Designing an antibody Fv against a DUF1450 domain-containing protein

The starting design is an antibody Fv, a pair of heavy-chain and light-chain variable domains, with no reliably predicted position on its target, a DUF1450 domain-containing protein from Bacillota. All structures and binding outcomes here come from computed models of the complex, not from measurements.

Target sequence: MAEIKFCEQNFSEGAEEVIEKLKEDGISFEVESCLSQCGECSMGPFALVDDDLVQGEDADDLYEKIKELI

Starting design: VH: EVQLVESGGGLVQPGGSLRLSCAASGFTFSKYSMNWVRQAPGKGLEWVGEIRDKAHDYTTHYAESVKGRFTISRDDSKNSLYLQMNSLKTEDTAVYYCARFVYYYLGSSYSSALVGPWGQGTTVTVSS VL: DIVMTQTPLSLSVTPGQPASISCKSSQSLVKYSLFKMFNWVLQKPGQSPQRLIYENVPDKSGVPDRFSGSGSGTDFTLKISRVEAEDVGVYYCMQTLELPTFGQGTKLEIK

Predicted complex (target, then binder):
């Protein structure tokens, strides 16, 4: 089962919209206050999927990429 | 269709034991945290306990009222959740529901979300 | 344990009139400003409980538009804009920020 992690500091960059979609889908995830990828926080929405960085151009793009990996 | 079906309820004397089952279908059972909730006759809902999913090591937690007497287990290969109830008391008389939750890690705390559905319930009566 | 206190415990409403149910928690149910670990659960007569509203969002399972949830922190409200006969039942608030706990329930009846 793929493990999905978000950074709280990335919510304003579009990650919160992805989280809302995952909640609607009933898909579990984790949220941390700070990830080792914090330098990526201002470059659009991102997540770690099984510890691999996944970035989207926007929330819809990130969501689609996550759905493909899980 | 996501379905949860409880079974195994019945009449038992105080001090006795009973094992409840919850059969799941229509979803990937191993991805979800499963919970037991009970309702005594004419009373409100009371959370009984949880068992987390495989990714969270099947960790269990119990309400204080049942800790040490009840044991939750699951068998992901059979899509089944179990509640072993020992040292039963008349206060344990209730309808027992299983319910599907999702487990989240939110920083320093572990939280969950009710996703549903609930099962139809199975009745346990503890009476001498 | 987080204590959930519902008011009123019983509500009798004329069909077509609004209804409002309040739930207060002993501590904030908000995490990271985004997560409201709070739900409304409905149990209709003779039926199993069902999720009605989660994080102030109506469940997609066909919850009518007349149901709405609001609130944050420690104060949450369920509103029914126009009560219908099918709305009878017991409404429970529930938190899942930690080990789940329920409010006492609010019984809704038709006058």
């Amino acid at each position: 089962m793929a493990e999905i992690k978000f950074c709280e500091q990335n919510f304003s960059e579009g990650a919160e919209e992805v989280i809302e979609k995952l909640k609607e889908d009933g898909i579990s995830f984790e949220v941390e206050s700070c990830l080792s990828q914090c330098g990526e926080c201002s470059m659009g929405p991102f997540a770690l999927v099984d510890d691999d960085l996944v970035q989207g151009e926007d929330a819809d793009d990130l969501y689609e990429k996550i759905k493909e990996l899980i | 269709e996501v379905q949860l079906v409880e079974s195994g309820g019945g009449l038992v004397q105080p001090g006795g034991s009973l094992r409840l089952s919850c059969a799941a279908s229509g979803f990937t059972f191993s991805k979800y945290s499963m919970n037991w909730v009970r309702q005594a006759p004419g009373k409100g809902l009371e959370w009984v306990g949880e068992i987390r999913d495989k990714a969270h090591d099947y960790t269990t937690h119990y309400a204080e009222s049942v800790k040490g007497r009840f044991t939750i287990s699951r068998d992901d290969s059979k899509n089944s959740l179990y509640l072993q109830m020992n040292s039963l008391k008349t206060e344990d008389t209730a309808v027992y529901y299983c319910a599907r939750f999702v487990y989240y890690y939110l920083g320093s705390s572990y939280s969950s979300a009710l996703v549903g559905p609930w099962g139809q319930g199975t009745t346990v009566t503890v009476s001498s | 344990d987080i204590v959930m206190t519902q008011t009123p415990l019983s509500l009798s409403v004329t069909p077509g009139q609004p209804a409002s149910i309040s739930c207060k928690s002993s501590q904030s149910l908000v995490k990271y400003s985004l997560f409201k670990m709070f739900n409304w659960v409905l149990q209709k007569p003779g039926q199993s409980p069902q999720r009605l509203i989660y994080e102030n969002v109506p469940d997609k399972s066909g919850v009518p538009d007349r149901f709405s949830g609001s609130g944050s922190g420690t104060d949450f409200t369920l509103k029914i804009s126009r009560v219908e006969a099918e709305d009878v039942g017991v409404y429970y608030c529930m938190q899942t920020l930690e080990l789940p706990t329920f409010g006492q329930g609010t019984k809704l009846e038709i006058k």

Residues are numbered sequentially along each chain, not by an antibody numbering scheme. Each variant is made from, and compared with, the baseline, meaning the best design so far.

1. Q: Does heavy-chain Y103K + light-chain M37A leave affinity intact? A: Predicted affinity actually increases, and this variant becomes the baseline. The Fv now takes up a defined position, with heavy-chain Lys103 in CDR-H3 hydrogen-bonding through its backbone to target Ser28. Light-chain Ala37 in CDR-L1 makes no lasting contact. A backbone bond does not require lysine, and neither mutation can be credited alone.

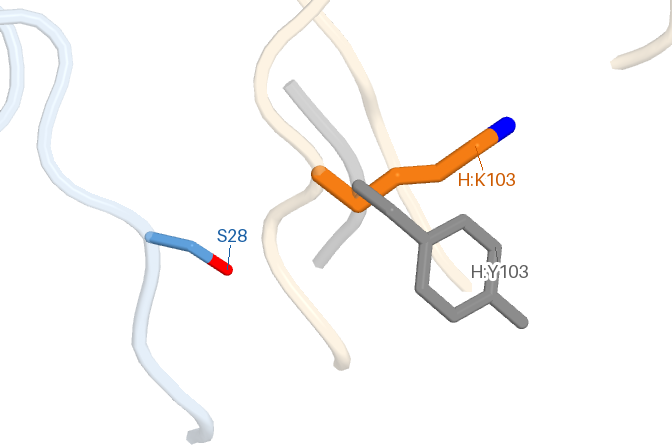
Heavy-chain Y103K beside target Ser28, with the old side chain gray, the new one orange and target residues blue. Here and below, any dashes link polar atoms that lie close in one sampled model; a bond that most other predictions lack is treated as absent in the text.

2. Q: Following light-chain L34N + Y54E, how does binding compare with the baseline? A: It is predicted to be far worse, so both are discarded. In the baseline, light-chain Leu34 in CDR-L1 rests against target Phe11 and Glu16, and its backbone hydrogen-bonds to target Lys23. Light-chain framework residue Tyr54 only grazes target Lys23 and Glu24. The variant cannot be placed reliably, perhaps because it loses hydrophobic packing, brings negative charge near a glutamate, or both.

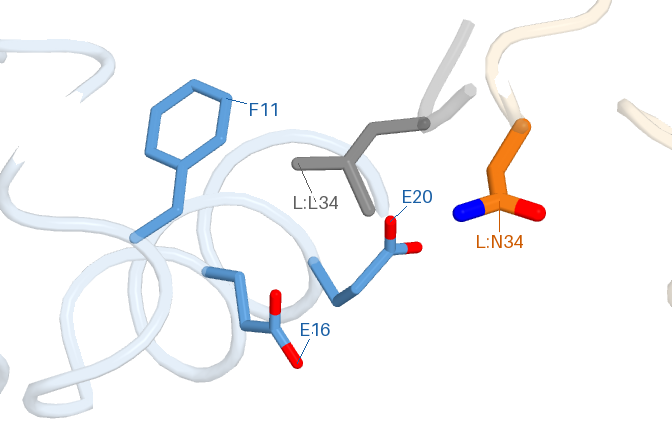
Light-chain L34N, laid onto the baseline's pose, with target Phe11, Glu16 and Glu20.

3. Q: Is the binder improved by heavy-chain Y104F? A: It appears not; predicted binding worsens, and the baseline stands. Heavy-chain Tyr104 in CDR-H3 lies against target Lys23, Ser28 and Phe29. Phenylalanine keeps the ring and removes only the hydroxyl, yet the binding mode becomes uncertain. The contacts do not explain why.

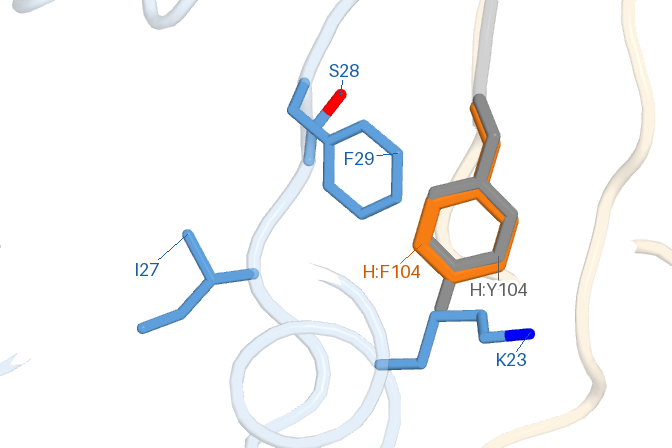
Heavy-chain Y104F with target Lys23, Ile27, Ser28 and Phe29.

4. Q: Should I prioritize light-chain F38L when choosing which binders to make? A: Yes; predicted binding rises, and the mutation joins the baseline. Neither phenylalanine nor leucine at this CDR-L1 position touches the target consistently. The benefit may be indirect, through how the loop packs within the antibody.

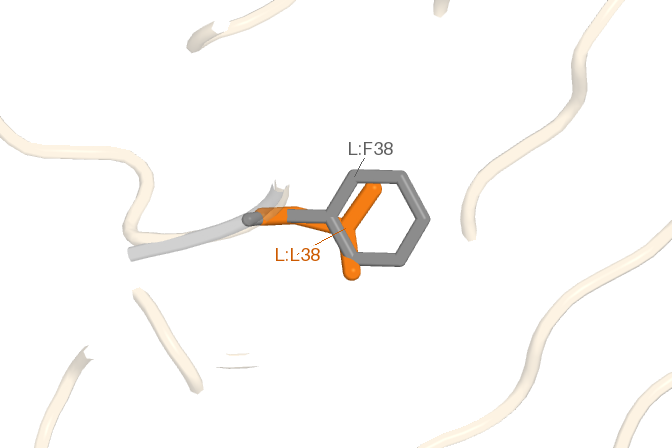
Light-chain F38L, with no target residue near enough to be drawn.

5. Q: Does the heavy-chain Y105K + G107K variant gain or lose affinity? A: It loses predicted affinity and is set aside. In the baseline, heavy-chain Tyr105 pairs backbone to backbone with target Phe29 and Val31 and leans on target Glu30. Heavy-chain Gly107 also bonds to the backbone of target Val31, so CDR-H3 runs along the target strand much like an added strand. With the lysines, no clear placement remains; losing the ring or crowding the glycine site may disturb this pairing.

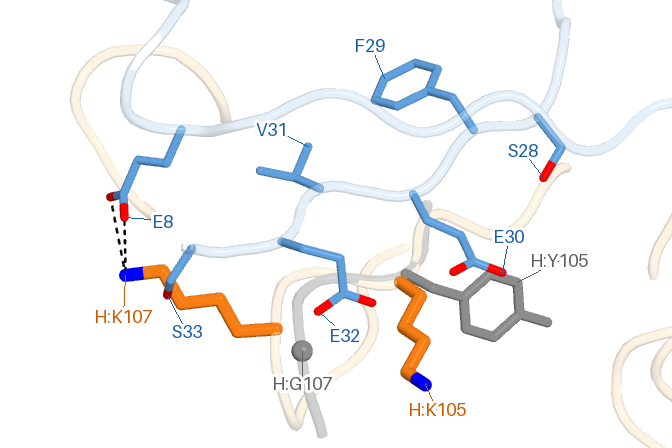
Heavy-chain Y105K + G107K with target Glu8 and Ser28 through Ser33.

6. Q: Could heavy-chain K103Y + light-chain E55Y boost binding? A: No, predicted binding stays about level, and the baseline is kept. Heavy-chain position 103 loses its bond to target Ser28. Light-chain Glu55 in CDR-L2 gives up a salt bridge with target Lys23, and the tyrosine instead meets target Lys21 and Glu24. The Fv shifts: heavy-chain Tyr104 bonds to the backbone of target Ile27, and heavy-chain Ala113 and Val115 reach target Lys23 and Gly26. Meanwhile, heavy-chain Val102 leaves target Ile27, and heavy-chain Tyr105 loses its bond to target Phe29 and its packing on Glu30. Gains and losses seem to cancel.

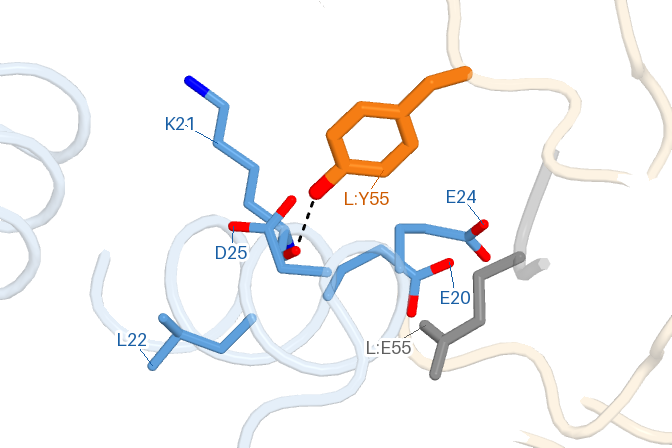
Light-chain E55Y, with the baseline laid onto the new pose, near target Glu20, Lys21, Leu22, Glu24 and Asp25.

7. Q: Does heavy-chain Y104V + light-chain E55Y leave affinity intact? A: No, predicted affinity drops sharply, and neither is kept. The variant removes both the ring lying on target Lys23, Ser28 and Phe29 and the salt bridge to that lysine, and it finds no convincing position. Since E55Y is tolerated in variant 6, valine's short reach is a plausible cause, though it is not tested alone.

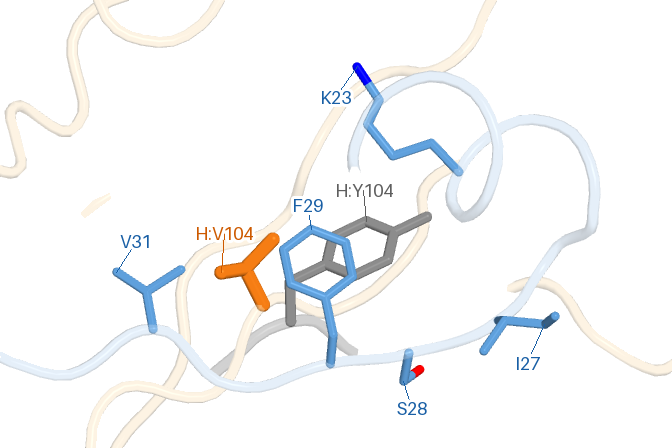
Heavy-chain Y104V with target Lys23, Ile27, Ser28, Phe29 and Val31.

8. Q: Following heavy-chain L106Q + light-chain Y54N, how does binding compare with the baseline? A: Modelled binding is much worse, so the baseline stays. Heavy-chain Leu106 in CDR-H3 sits against target Val31, while light-chain Tyr54 just brushes target Glu24. The variant has no dependable pose. Polar glutamine may be a poor partner for valine, although the framework mutation could also contribute.

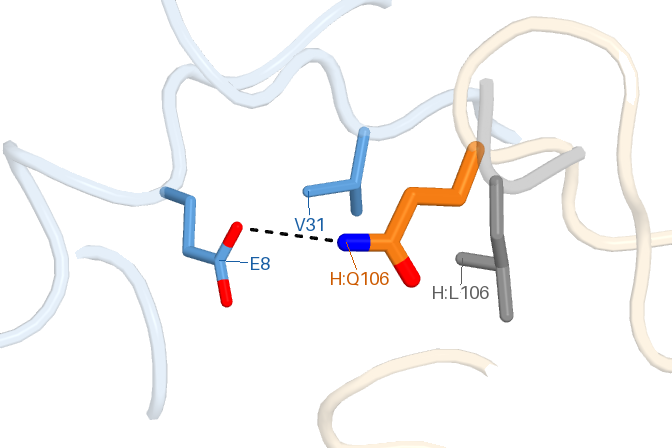
Heavy-chain L106Q with target Glu8 and Val31.

9. Q: Is the binder improved by heavy-chain Y105N? A: It appears not; predicted binding worsens greatly, and tyrosine stays. Asparagine could in principle make the same backbone bonds to target Phe29 and Val31, yet the Fv loses its defined position. The side chain therefore seems to matter, perhaps because tyrosine covers target Glu30 and favors an extended backbone more than asparagine does.

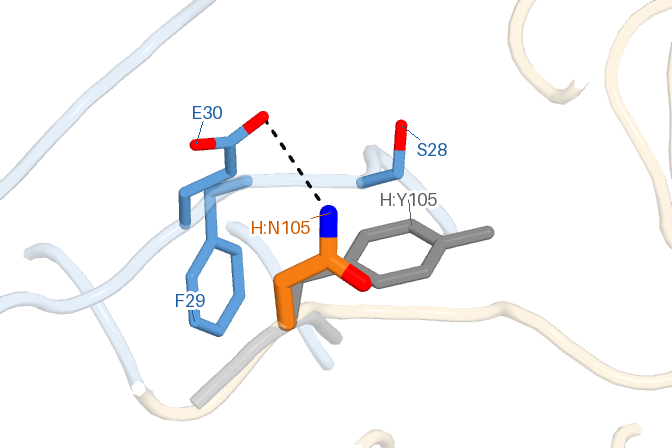
Heavy-chain Y105N with target Ser28, Phe29 and Glu30.

10. Q: Should I prioritize light-chain F35W? A: No, leave it out; predicted binding falls steeply. Light-chain Phe35 in CDR-L1 nestles between Lys23 on the target's helix and Phe29 and Val31 on its strand. With tryptophan, the complex is no longer well defined, suggesting that the larger ring does not fit this space.

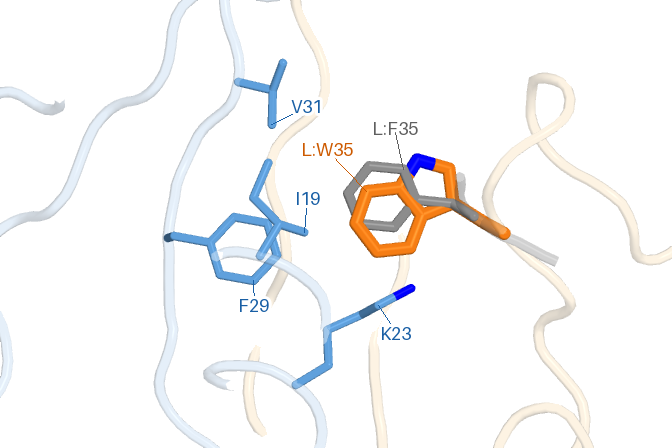
Light-chain F35W with target Ile19, Lys23, Phe29 and Val31.

11. Q: Does the heavy-chain Y104L + light-chain Y32N variant gain or lose affinity? A: It loses a great deal of predicted affinity and is dropped. Two rings go at once: heavy-chain Tyr104 from target Lys23, Ser28 and Phe29, and light-chain Tyr32 in CDR-L1 from target Glu8 and Val31. No reliable placement survives, and either loss of broad aromatic packing could be responsible.

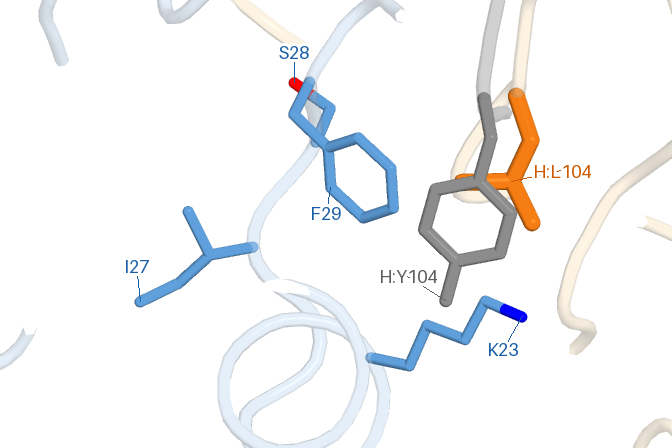
Heavy-chain Y104L with target Lys23, Ile27, Ser28 and Phe29.

12. Q: Could heavy-chain K103Y + light-chain V30L boost binding? A: No, it is expected to reduce binding severely, and the baseline holds. Heavy-chain Lys103 bonds to target Ser28 through its backbone, and light-chain Val30 in CDR-L1 has no persistent contact, so the contacts do little to explain why the pose becomes uncertain. K103Y is tolerated in variant 6, which hints at V30L or the combination.

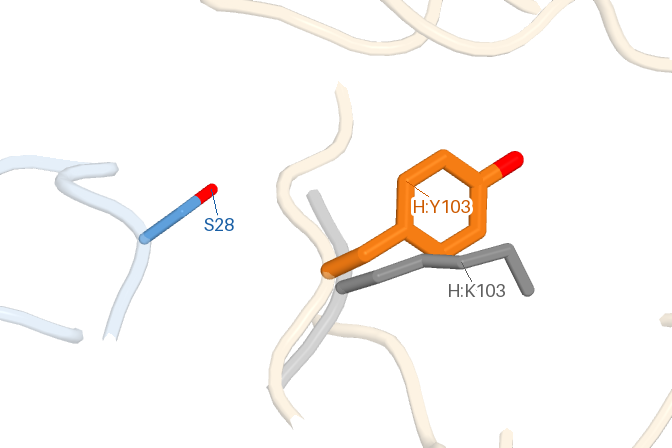
Heavy-chain K103Y with target Ser28.

13. Q: Does light-chain L34V leave affinity intact? A: No, computed affinity drops sharply, and leucine is retained. Light-chain Leu34 reaches target Phe11, Glu16 and Ile19, whereas the valine variant has no trustworthy pose. Valine is also hydrophobic but is shorter and branches nearer the backbone, so reach and shape probably matter on this helical surface.

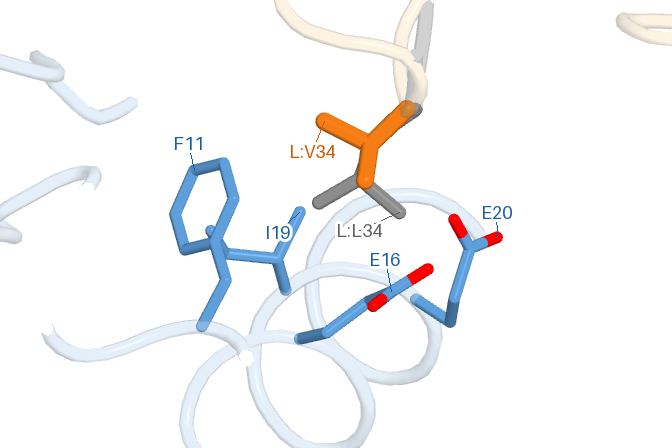
Light-chain L34V with target Phe11, Glu16, Ile19 and Glu20.

14. Q: Following heavy-chain K103Q + Y104M, how does binding compare with the baseline? A: It is predicted to be far worse, and neither is adopted. The original pair supplies a backbone bond to target Ser28 and packing on target Lys23, Ser28 and Phe29; the new pair yields no settled placement. Flexible methionine may substitute poorly for a flat ring, though glutamine's part cannot be separated.

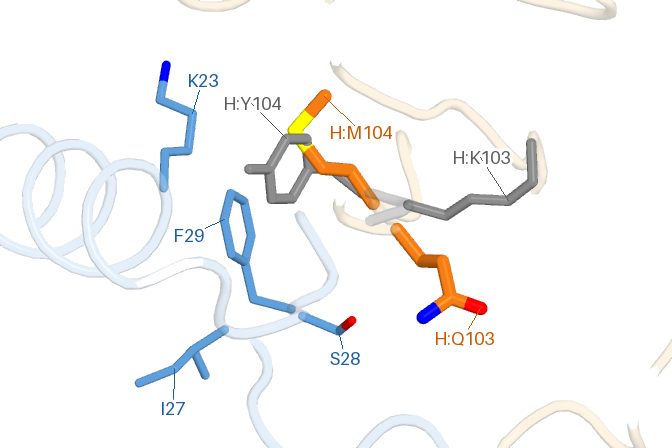
Heavy-chain K103Q + Y104M with target Lys23, Ile27, Ser28 and Phe29.

15. Q: Is the binder improved by heavy-chain S33A + Y104F? A: It appears so; predicted binding improves greatly, and this becomes the baseline. Heavy-chain Phe104 keeps tyrosine's contacts with target Lys23, Ser28 and Phe29, while position 33 in CDR-H1 has no steady contact before or after. In CDR-H2, heavy-chain Ala55 now meets target Glu3 and heavy-chain His56 hydrogen-bonds to target Glu30. Light-chain Phe35 also reaches target Ile19. Packing is lost between heavy-chain Val102 and target Ser28, light-chain Glu55 and target Lys23, and light-chain Lys60 and target Glu24. Y104F alone is unfavorable in variant 3, so alanine may help the loops settle differently. However, that variant also lacks light-chain F38L, and S33A is not tested alone.

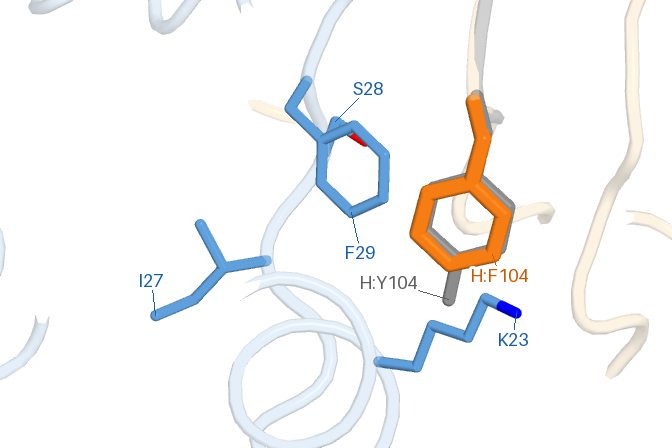
Heavy-chain Y104F with target Lys23, Ile27, Ser28 and Phe29.

16. Q: Should I prioritize heavy-chain S30A? A: There is no particular reason to; predicted binding is essentially unchanged, and the baseline remains. Heavy-chain Ser30 in CDR-H1 only skims target Met1, and alanine makes no lasting contact, so this peripheral touch seems to contribute little.

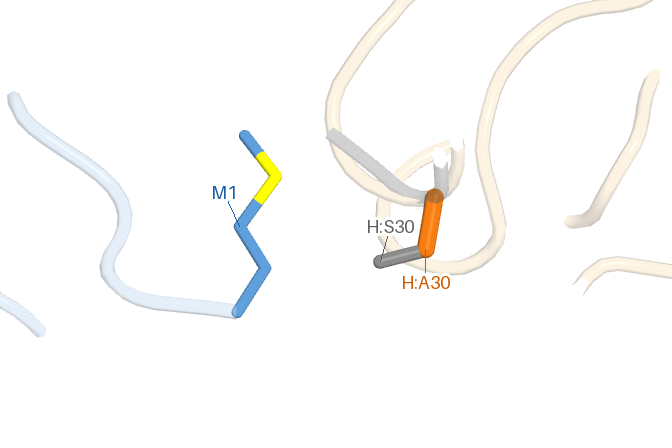
Heavy-chain S30A with target Met1.

The best design overall is variant 15, carrying heavy-chain S33A + Y103K + Y104F and light-chain M37A + F38L. It is predicted to bind far better than the starting design, with a confidently modelled interface.

Final design: VH: EVQLVESGGGLVQPGGSLRLSCAASGFTFSKYAMNWVRQAPGKGLEWVGEIRDKAHDYTTHYAESVKGRFTISRDDSKNSLYLQMNSLKTEDTAVYYCARFVKFYLGSSYSSALVGPWGQGTTVTVSS VL: DIVMTQTPLSLSVTPGQPASISCKSSQSLVKYSLFKALNWVLQKPGQSPQRLIYENVPDKSGVPDRFSGSGSGTDFTLKISRVEAEDVGVYYCMQTLELPTFGQGTKLEIK

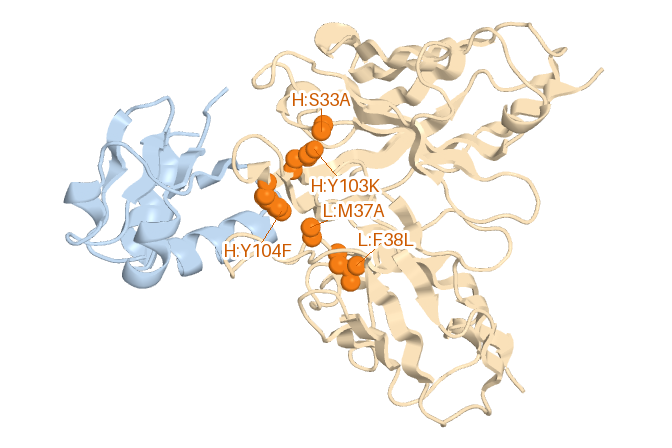
The final complex, with the target pale blue, the binder pale orange and side chains that differ from the start as orange spheres.

The predictions favor a CDR-H3 that pairs with the target strand at Phe29 and Val31, using heavy-chain Tyr105, hydrophobic Leu106 and small Gly107. Heavy-chain position 104 appears to need an aromatic ring, with phenylalanine favored only in the final combination. They also favor light-chain Tyr32, Leu34 and Phe35 packed across the target's helical surface and strand. Around this core, heavy-chain His56 bonds to target Glu30, and light-chain Glu55 and Lys60 form salt bridges with target Lys23 and Glu24, though the first bridge seems replaceable.

The models support keeping heavy-chain Ala33 and Lys103 and light-chain Ala37 and Leu38, although their side chains make no evident contact with the target. They argue against shortening light-chain Leu34, enlarging light-chain Phe35 or putting a small polar residue at heavy-chain 105. Less directly, from paired mutations, they disfavor non-aromatic residues at heavy-chain 104 and polar or charged replacements at heavy-chain 106 and 107 or light-chain 32.